Interviewer: The target is the magnesium and cobalt efflux protein CorC from Succinivibrionaceae: MSSDSLKTKSAHFINRLLHGIKPNDKGELADMIKDASDRDIIDDDTESMLSGVFEISKRRLCDIMIPRSQMITIDSNSSIEDAVKIIAKHGHSRYPVICEDKDHIIGILLAKDLLPYAISSEKNKPTVDKLVHPLVIVPEFKRVDSMLKEFQENRFHMAVVVDEFGGVCGLVTIEDILEIIVGDIGDEYDDEEDTLTDDIIKSADDSYLIKGQTPIEAFNDFFKTTLPKVDVDTVAGMVIHALGHLPQKDESVSINGFNFKVLNATHRQVQLLQVRKENLTTYQEQD

The starting design is a 94-residue minibinder: GDAERKARIRFLIAIYVLLLKAIIKYFVTDDDDRKELLDIAQDILDAPNNDERRRGALKVYNVIYDSDKISPKPTKAIEHLALKLMDLANKDDQ

Co-folded model of the target and the binder:
Amino acid sequence: MSSDSLKTKSAHFINRLLHGIKPNDKGELADMIKDASDRDIIDDDTESMLSGVFEISKRRLCDIMIPRSQMITIDSNSSIEDAVKIIAKHGHSRYPVICEDKDHIIGILLAKDLLPYAISSEKNKPTVDKLVHPLVIVPEFKRVDSMLKEFQENRFHMAVVVDEFGGVCGLVTIEDILEIIVGDIGDEYDDEEDTLTDDIIKSADDSYLIKGQTPIEAFNDFFKTTLPKVDVDTVAGMVIHALGHLPQKDESVSINGFNFKVLNATHRQVQLLQVRKENLTTYQEQD
Amino acid sequence: GDAERKARIRFLIAIYVLLLKAIIKYFVTDDDDRKELLDIAQDILDAPNNDERRRGALKVYNVIYDSDKISPKPTKAIEHLALKLMDLANKDDQ
Repeated sequence: MSSDSLKTKSAHFINRLLHGIKPNDKGELADMIKDASDRDIIDDDTESMLSGVFEISKRRLCDIMIPRSQMITIDSNSSIEDAVKIIAKHGHSRYPVICEDKDHIIGILLAKDLLPYAISSEKNKPTVDKLVHPLVIVPEFKRVDSMLKEFQENRFHMAVVVDEFGGVCGLVTIEDILEIIVGDIGDEYDDEEDTLTDDIIKSADDSYLIKGQTPIEAFNDFFKTTLPKVDVDTVAGMVIHALGHLPQKDESVSINGFNFKVLNATHRQVQLLQVRKENLTTYQEQD
Repeated sequence: GDAERKARIRFLIAIYVLLLKAIIKYFVTDDDDRKELLDIAQDILDAPNNDERRRGALKVYNVIYDSDKISPKPTKAIEHLALKLMDLANKDDQ
């Protein structure tokens, strides 16, 4: 009778959530999470994420929505220029489009759909009402997990929440629900955390994942080696220099006994590399 | 001792896999991507050793960045959890 018993209870609870089975005893769930945290079996980040999963499994839209008073909307008759000003100020990807007031939403505007008109010199630009996409309308007491299934099935990202009389109570996005579980993931990669350096991570098959921006010096220190610095400061720069062009995914090059394979690149930069120390297969070629 | 530390790390691996499954279930809308990612997450949970766990986490990474059907925020969340799984497997080897 050991920590294996607690592990079994925690795994069983999470497995019920994964299969859509909700806990019948909220006290049992809270006790399991608290007990695991008190024993340092789970850290604060893990406890927070588990609590977030629990929240979305038991909450209704009215509990988590952006309330009506806080909704940022765009008028259906707005020009592209006026809509761009609102988007620049608030930075959302999607906006409800209204006719007269917030009770009369005609659709959603995707910020990306304004880009062609924002960079165009075309004089005959449409008003916002010509660019709207269909809206999903849902009741305020709809369960959050049911809403997630509907987002998934219909591939919608935003829904307007209404009361029993059709009055708009607020809105909900799939991203807002995700935020309940994971918070601000971007901040979790800050240099202040005691994790592996974000630059070099051991992976499968004696390979490592290495960010393209990794300094050559950091690579050399980690692997106890001496990569050449030929007018480049980063591992990505070295790979580009060796290949003679900006590579696409799956291109590779061998440098100083290491094979560098591009896992992720944009049209401007190499973002992630898989690195493996070469063995006997390259020995004869070097002679 | 060492057996207790490794049991704790393997428990954390199980927790992170199940959290990964929850994120995939709720926020990956494409049926093929969702099924593939859930299968890989289960393989990580069932893995017999840490090399297989890291291989599974790398497969998760490759699927989310090969797909053009997963929104950026879920992609970042899944990436984060995959990297945590690699880190835990590495700590388990120490």

Where do they meet?

Designer: Binder helix 1 lies along a largely hydrophobic, helical surface that includes target Met49, Leu50, Val53, Leu148, Leu178 and Ile181. Helices 3 and 4 reach the target's strands around Ile201 and Leu209. All structures and outcomes here are computed, with no assay behind any verdict.

Interviewer: The first candidate combines Lys21Arg and Leu58Glu. Lys21 in helix 1 rests on target Leu18, while Leu58 in helix 3 grazes the strands. Is it a weaker or stronger partner?

Designer: Apparently neither, by prediction, so the parent sequence stays. Arg21 only brushes target Leu18, and Glu58 hydrogen-bonds to target Ser203 and Gln274. Those bonds may just repay the cost of taking a carboxylate out of water.

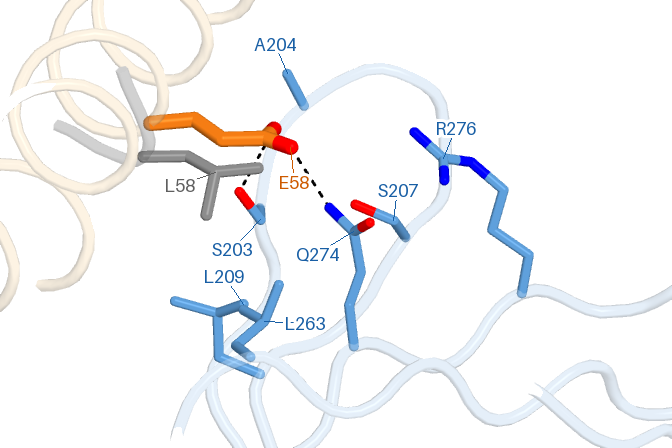
Leu58Glu near target Ser203 and Gln274, with the old side chain gray, the new one orange and target residues blue. Each close-up shows one of several predicted models, with close polar atoms joined by dashes; the text goes by what most predictions agree on, which may be fewer bonds.

Interviewer: Met86 in helix 4 contacts target Ile201 and Leu209. What is the expected outcome of Met86Leu?

Designer: Probably unchanged binding in the model, and the swap isn't kept. Leu86 holds only Leu209 and the binder shifts, losing two salt bridges but gaining another and escaping a like-charge pairing. These effects may cancel.

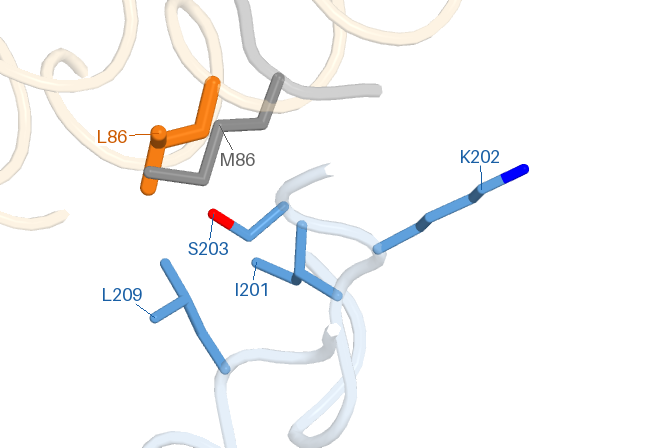
Met86Leu beside target Ile201 and Leu209.

Interviewer: Binder Leu18 in helix 1 touches target Ile14 and Leu18, and Arg34 in helix 2 touches target Gln152. Should I expect Leu18Gln with Arg34Leu to leave binding intact, or change it?

Designer: The prediction is a change for the worse. No reliable bound arrangement emerges. Polar glutamine may suit that hydrophobic patch poorly, but either swap could be responsible.

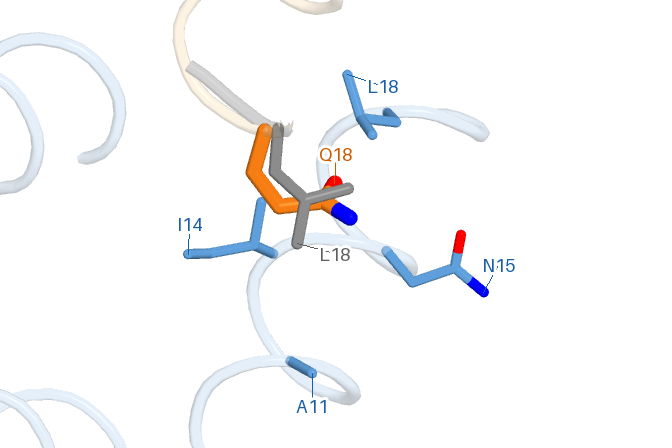
Leu18Gln, overlaid on the parent's pose, near target Ile14 and Leu18.

Interviewer: Arg54 in helix 3 lies against target Lys202, a like charge, plus Ser203 and Ala204. Lys84 in helix 4 has no consistent partner. Predict how Arg54Asp with Lys84Tyr shifts affinity.

Designer: Downward; predicted affinity drops. Aspartate might seem a better neighbour for lysine, but the binder's placement is too uncertain for contacts to explain the loss or separate the swaps.

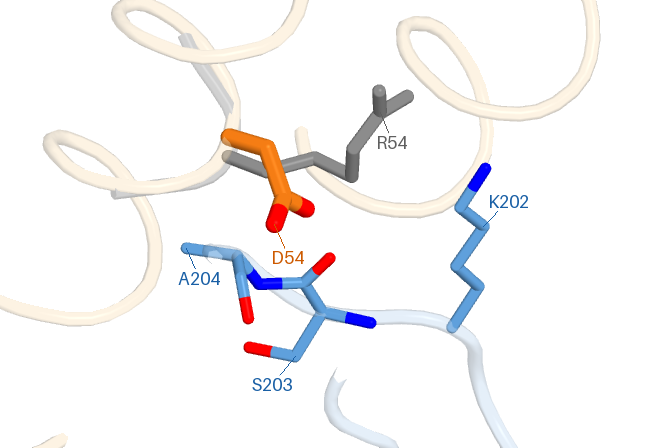
Arg54Asp, overlaid on the parent's pose, beside target Lys202, Ser203 and Ala204.

Interviewer: Phe11 in helix 1 meets target Lys7, Ser10 and Ile41, and His80 in helix 4 meets target Ile185. In which direction does Phe11Leu with His80Lys push binding?

Designer: Nowhere; computed binding stays put. Leu11 retains Ser10 and Ile41, and Lys80 still reaches Ile185, which suggests neither ring is essential.

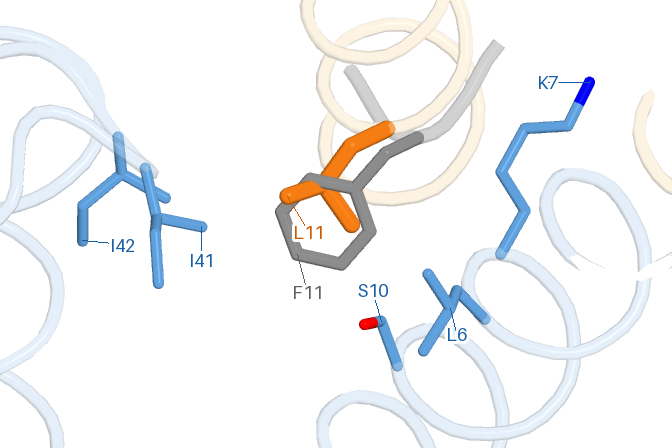
Phe11Leu near target Lys7, Ser10 and Ile41.

Interviewer: Binder Leu58 only skims target Ser203, Leu209, Leu263 and Gln274. Does Leu58Phe weaken or strengthen binding?

Designer: Neither; it's predicted to hold steady. The ring settles against Leu209, but with glutamate also tolerated here, this position seems to contribute little.

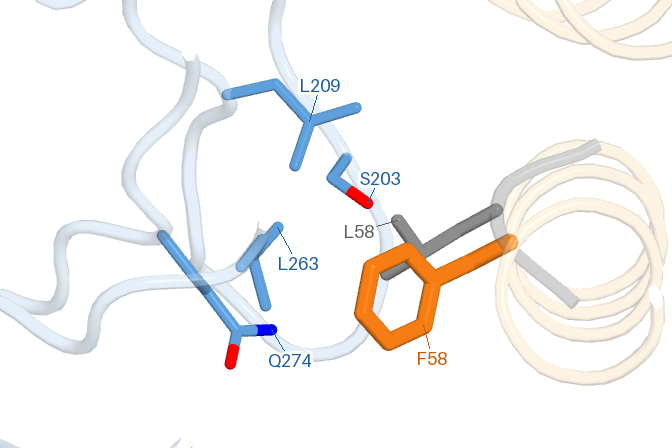
Leu58Phe among target Ser203, Leu209, Leu263 and Gln274.

Interviewer: Take Leu18Ile with Lys73Gln. Binder Leu18 sits on target Ile14 and Leu18, while Lys73 in helix 4 touches target Leu178 and forms a salt bridge with Glu179. Is this candidate a weaker or stronger partner?

Designer: Apparently neither, as modelled. Ile18 moves to target Leu17, and Gln73 lies against target Glu175 and Leu178. The salt bridge looks dispensable, and a similar hydrophobic residue may suffice at position 18.

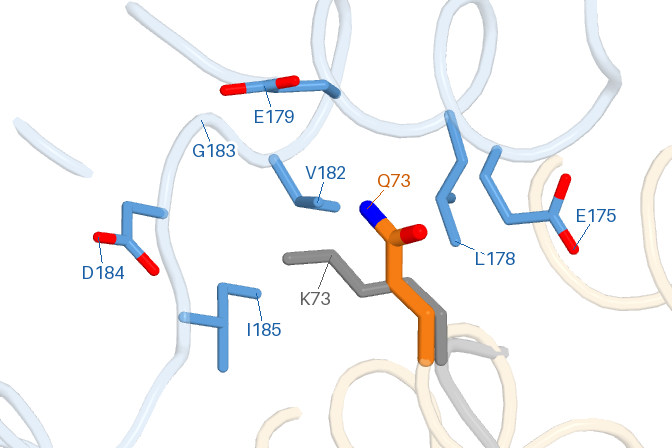
Lys73Gln near target Glu175, Leu178 and Glu179.

Interviewer: Binder Lys21 contacts target Leu18, and binder His80 contacts target Ile185. What is the expected outcome of Lys21Phe with His80Tyr?

Designer: Predicted binding is about unchanged. Phe21 finds no lasting contact, while Tyr80 keeps Ile185. Position 21 seems peripheral, and histidine, lysine and tyrosine can all supply the contact at 80.

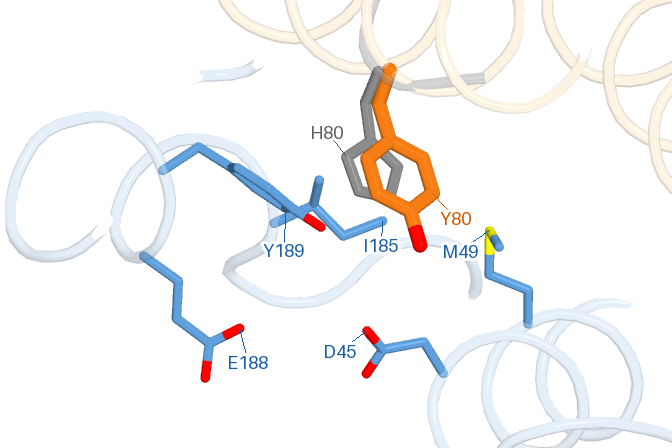
His80Tyr near target Asp45, Met49 and Ile185.

Interviewer: Tyr26 in helix 1 nestles against target Ile56 and Leu148, and binder Met86 against target Ile201 and Leu209. Should Tyr26Leu with Met86Leu leave binding intact, or change it?

Designer: Change it for the worse, the prediction says, with no dependable placement of the binder. Met86Leu alone is neutral, so suspicion falls on Tyr26Leu. Leucine may fail to fill the space the ring occupies.

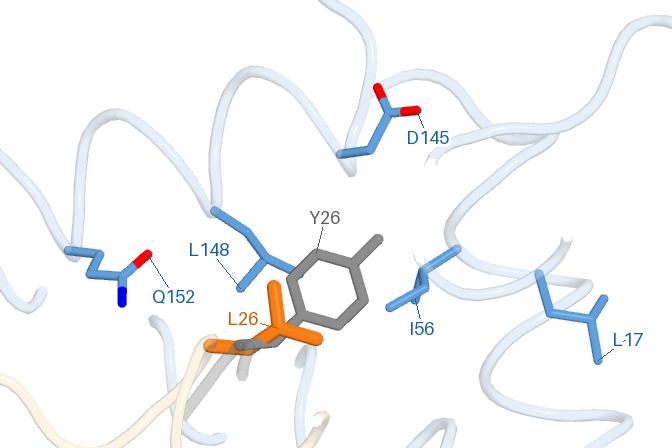
Tyr26Leu beside target Ile56 and Leu148.

Interviewer: Leu19 in helix 1 touches target Met49, and binder Tyr26 again starts on target Ile56 and Leu148. Predict how Leu19Ala with Tyr26His shifts affinity.

Designer: Sharply downward; predicted affinity falls a long way. The new contacts can't be trusted. Alanine removes hydrophobic bulk and histidine is smaller and more polar than tyrosine, so both could erode the packing, in unknown shares.

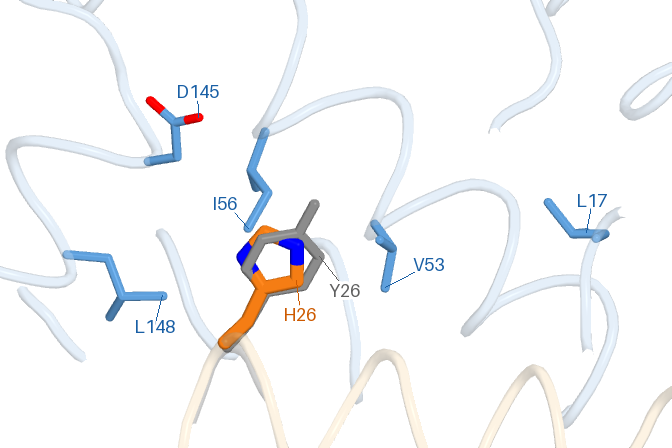
Tyr26His near target Val53, Ile56 and Leu148.

Interviewer: Binder Phe11 lies against target Lys7, Ser10 and Ile41. In which direction does Phe11Tyr push binding?

Designer: Nowhere, by prediction, so the starting design is still the parent sequence. Like leucine, tyrosine keeps Ser10 and Ile41, which may be all this position needs.

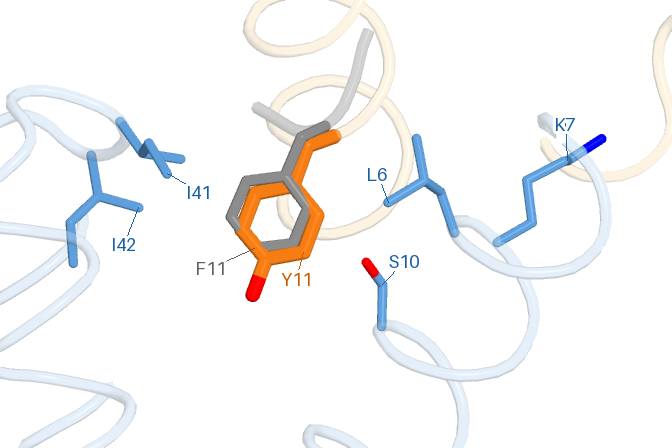
Phe11Tyr near target Lys7, Ser10 and Ile41.

Interviewer: In helix 1, Tyr16 hydrogen-bonds to target Thr46, and Ala22 touches target Val53. Does Tyr16Asn with Ala22Phe weaken or strengthen binding?

Designer: It greatly strengthens predicted binding, and this candidate becomes the parent sequence. Asn16 preserves the bond to Thr46, while Phe22 spans target Val53 and Ile181. Elsewhere, binder Asp31 gains a salt bridge with target Arg155, and binder Lys25 loses a backbone hydrogen bond to target Gln152. The ring plausibly fills a hydrophobic gap between two target helices, though the smaller residue at 16 may also ease the fit. The credit belongs to the pair.

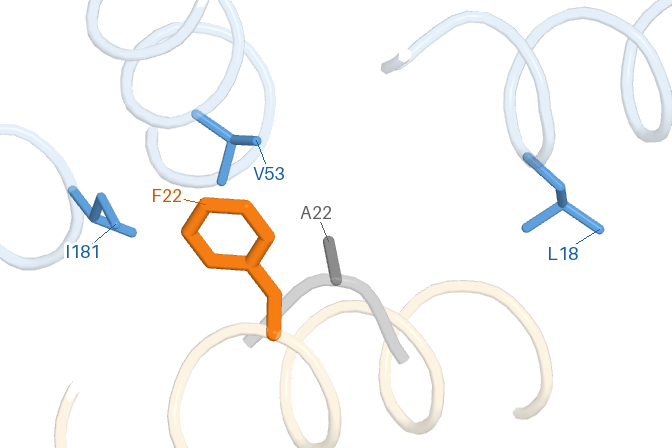
Ala22Phe with target Leu18, Val53 and Ile181.

Interviewer: Asp87 in helix 4 hardly reaches target Ile201. What is the expected outcome of Asp87Arg?

Designer: Improved binding is predicted, so the swap joins the parent sequence. Arg87 rests against Ile201, and neighbouring binder Met86 picks up that contact again. Arginine's longer chain probably covers the isoleucine better than a short carboxylate can, and its charge may suit nearby target Asp198, though no salt bridge appears.

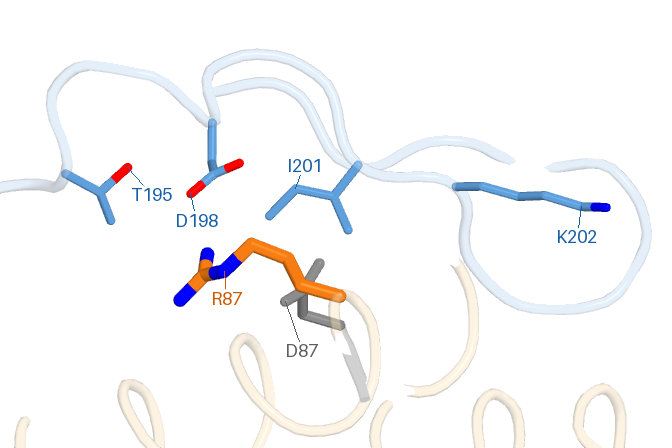
Asp87Arg near target Asp198 and Ile201.

Interviewer: Binder Phe22 now spans target Val53 and Ile181, with binder Tyr26 on target Leu148. Should I expect Phe22Leu with Tyr26Val to leave binding intact, or change it?

Designer: Expect a change for the worse, so neither is kept. Leu22 touches target Leu18 and Val53 but loses Ile181, while Val26 retains Leu148. Smaller side chains probably fill this surface less fully, although the two effects can't be separated.

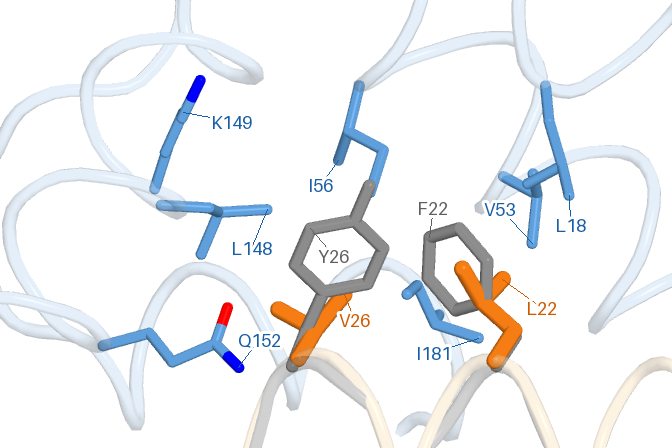
Phe22Leu and Tyr26Val near target Val53, Leu148 and Ile181.

Interviewer: Which candidate ranks best overall?

Designer: The one carrying Tyr16Asn, Ala22Phe and Asp87Arg. Its interface is confidently modelled, and it is predicted to bind far better than the start. Its sequence is: GDAERKARIRFLIAINVLLLKFIIKYFVTDDDDRKELLDIAQDILDAPNNDERRRGALKVYNVIYDSDKISPKPTKAIEHLALKLMRLANKDDQ

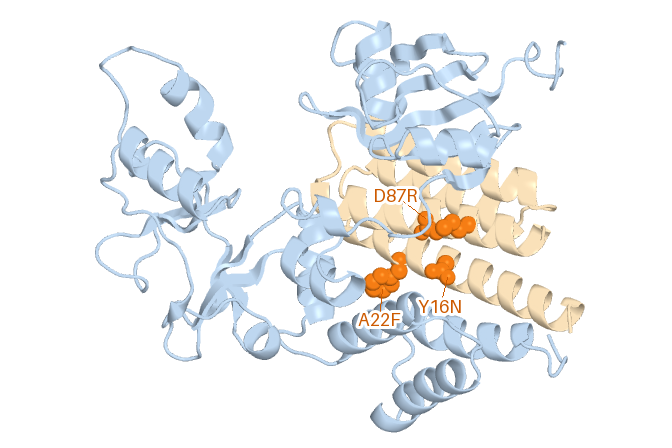
The final complex, with the target pale blue, the binder pale orange and the side chains changed by Tyr16Asn, Ala22Phe and Asp87Arg as orange spheres.

Interviewer: What does this target want from a binder?

Designer: The predictions favor a bulky hydrophobic face on helix 1. Binder Leu19 covers target Met49 and Leu50, Phe22 bridges target Val53 and Ile181, and Tyr26 sits on target Leu148. Binder Phe27, never varied, lies in the target's cluster of Leu148, Ile174, Ile177, Leu178 and Ile181. Alongside Phe22, they favor a compact polar Asn16 bonded to target Thr46, and on helix 4, a long Arg87 against target Ile201.

Binder positions 11, 21, 58, 73, 80 and 86 tolerate the alternatives tried without benefit, so an added contact need not help. The predictions chiefly argue against shrinking the side chains at 19, 22 and 26: every candidate that replaces Tyr26 fares worse. They also favor keeping binder position 18 hydrophobic and leaving Arg34, Arg54 and Lys84 alone, the last forming salt bridges with target Asp43 and Asp45 in the final complex. These warnings all come from paired swaps, so each residue's own share is less certain.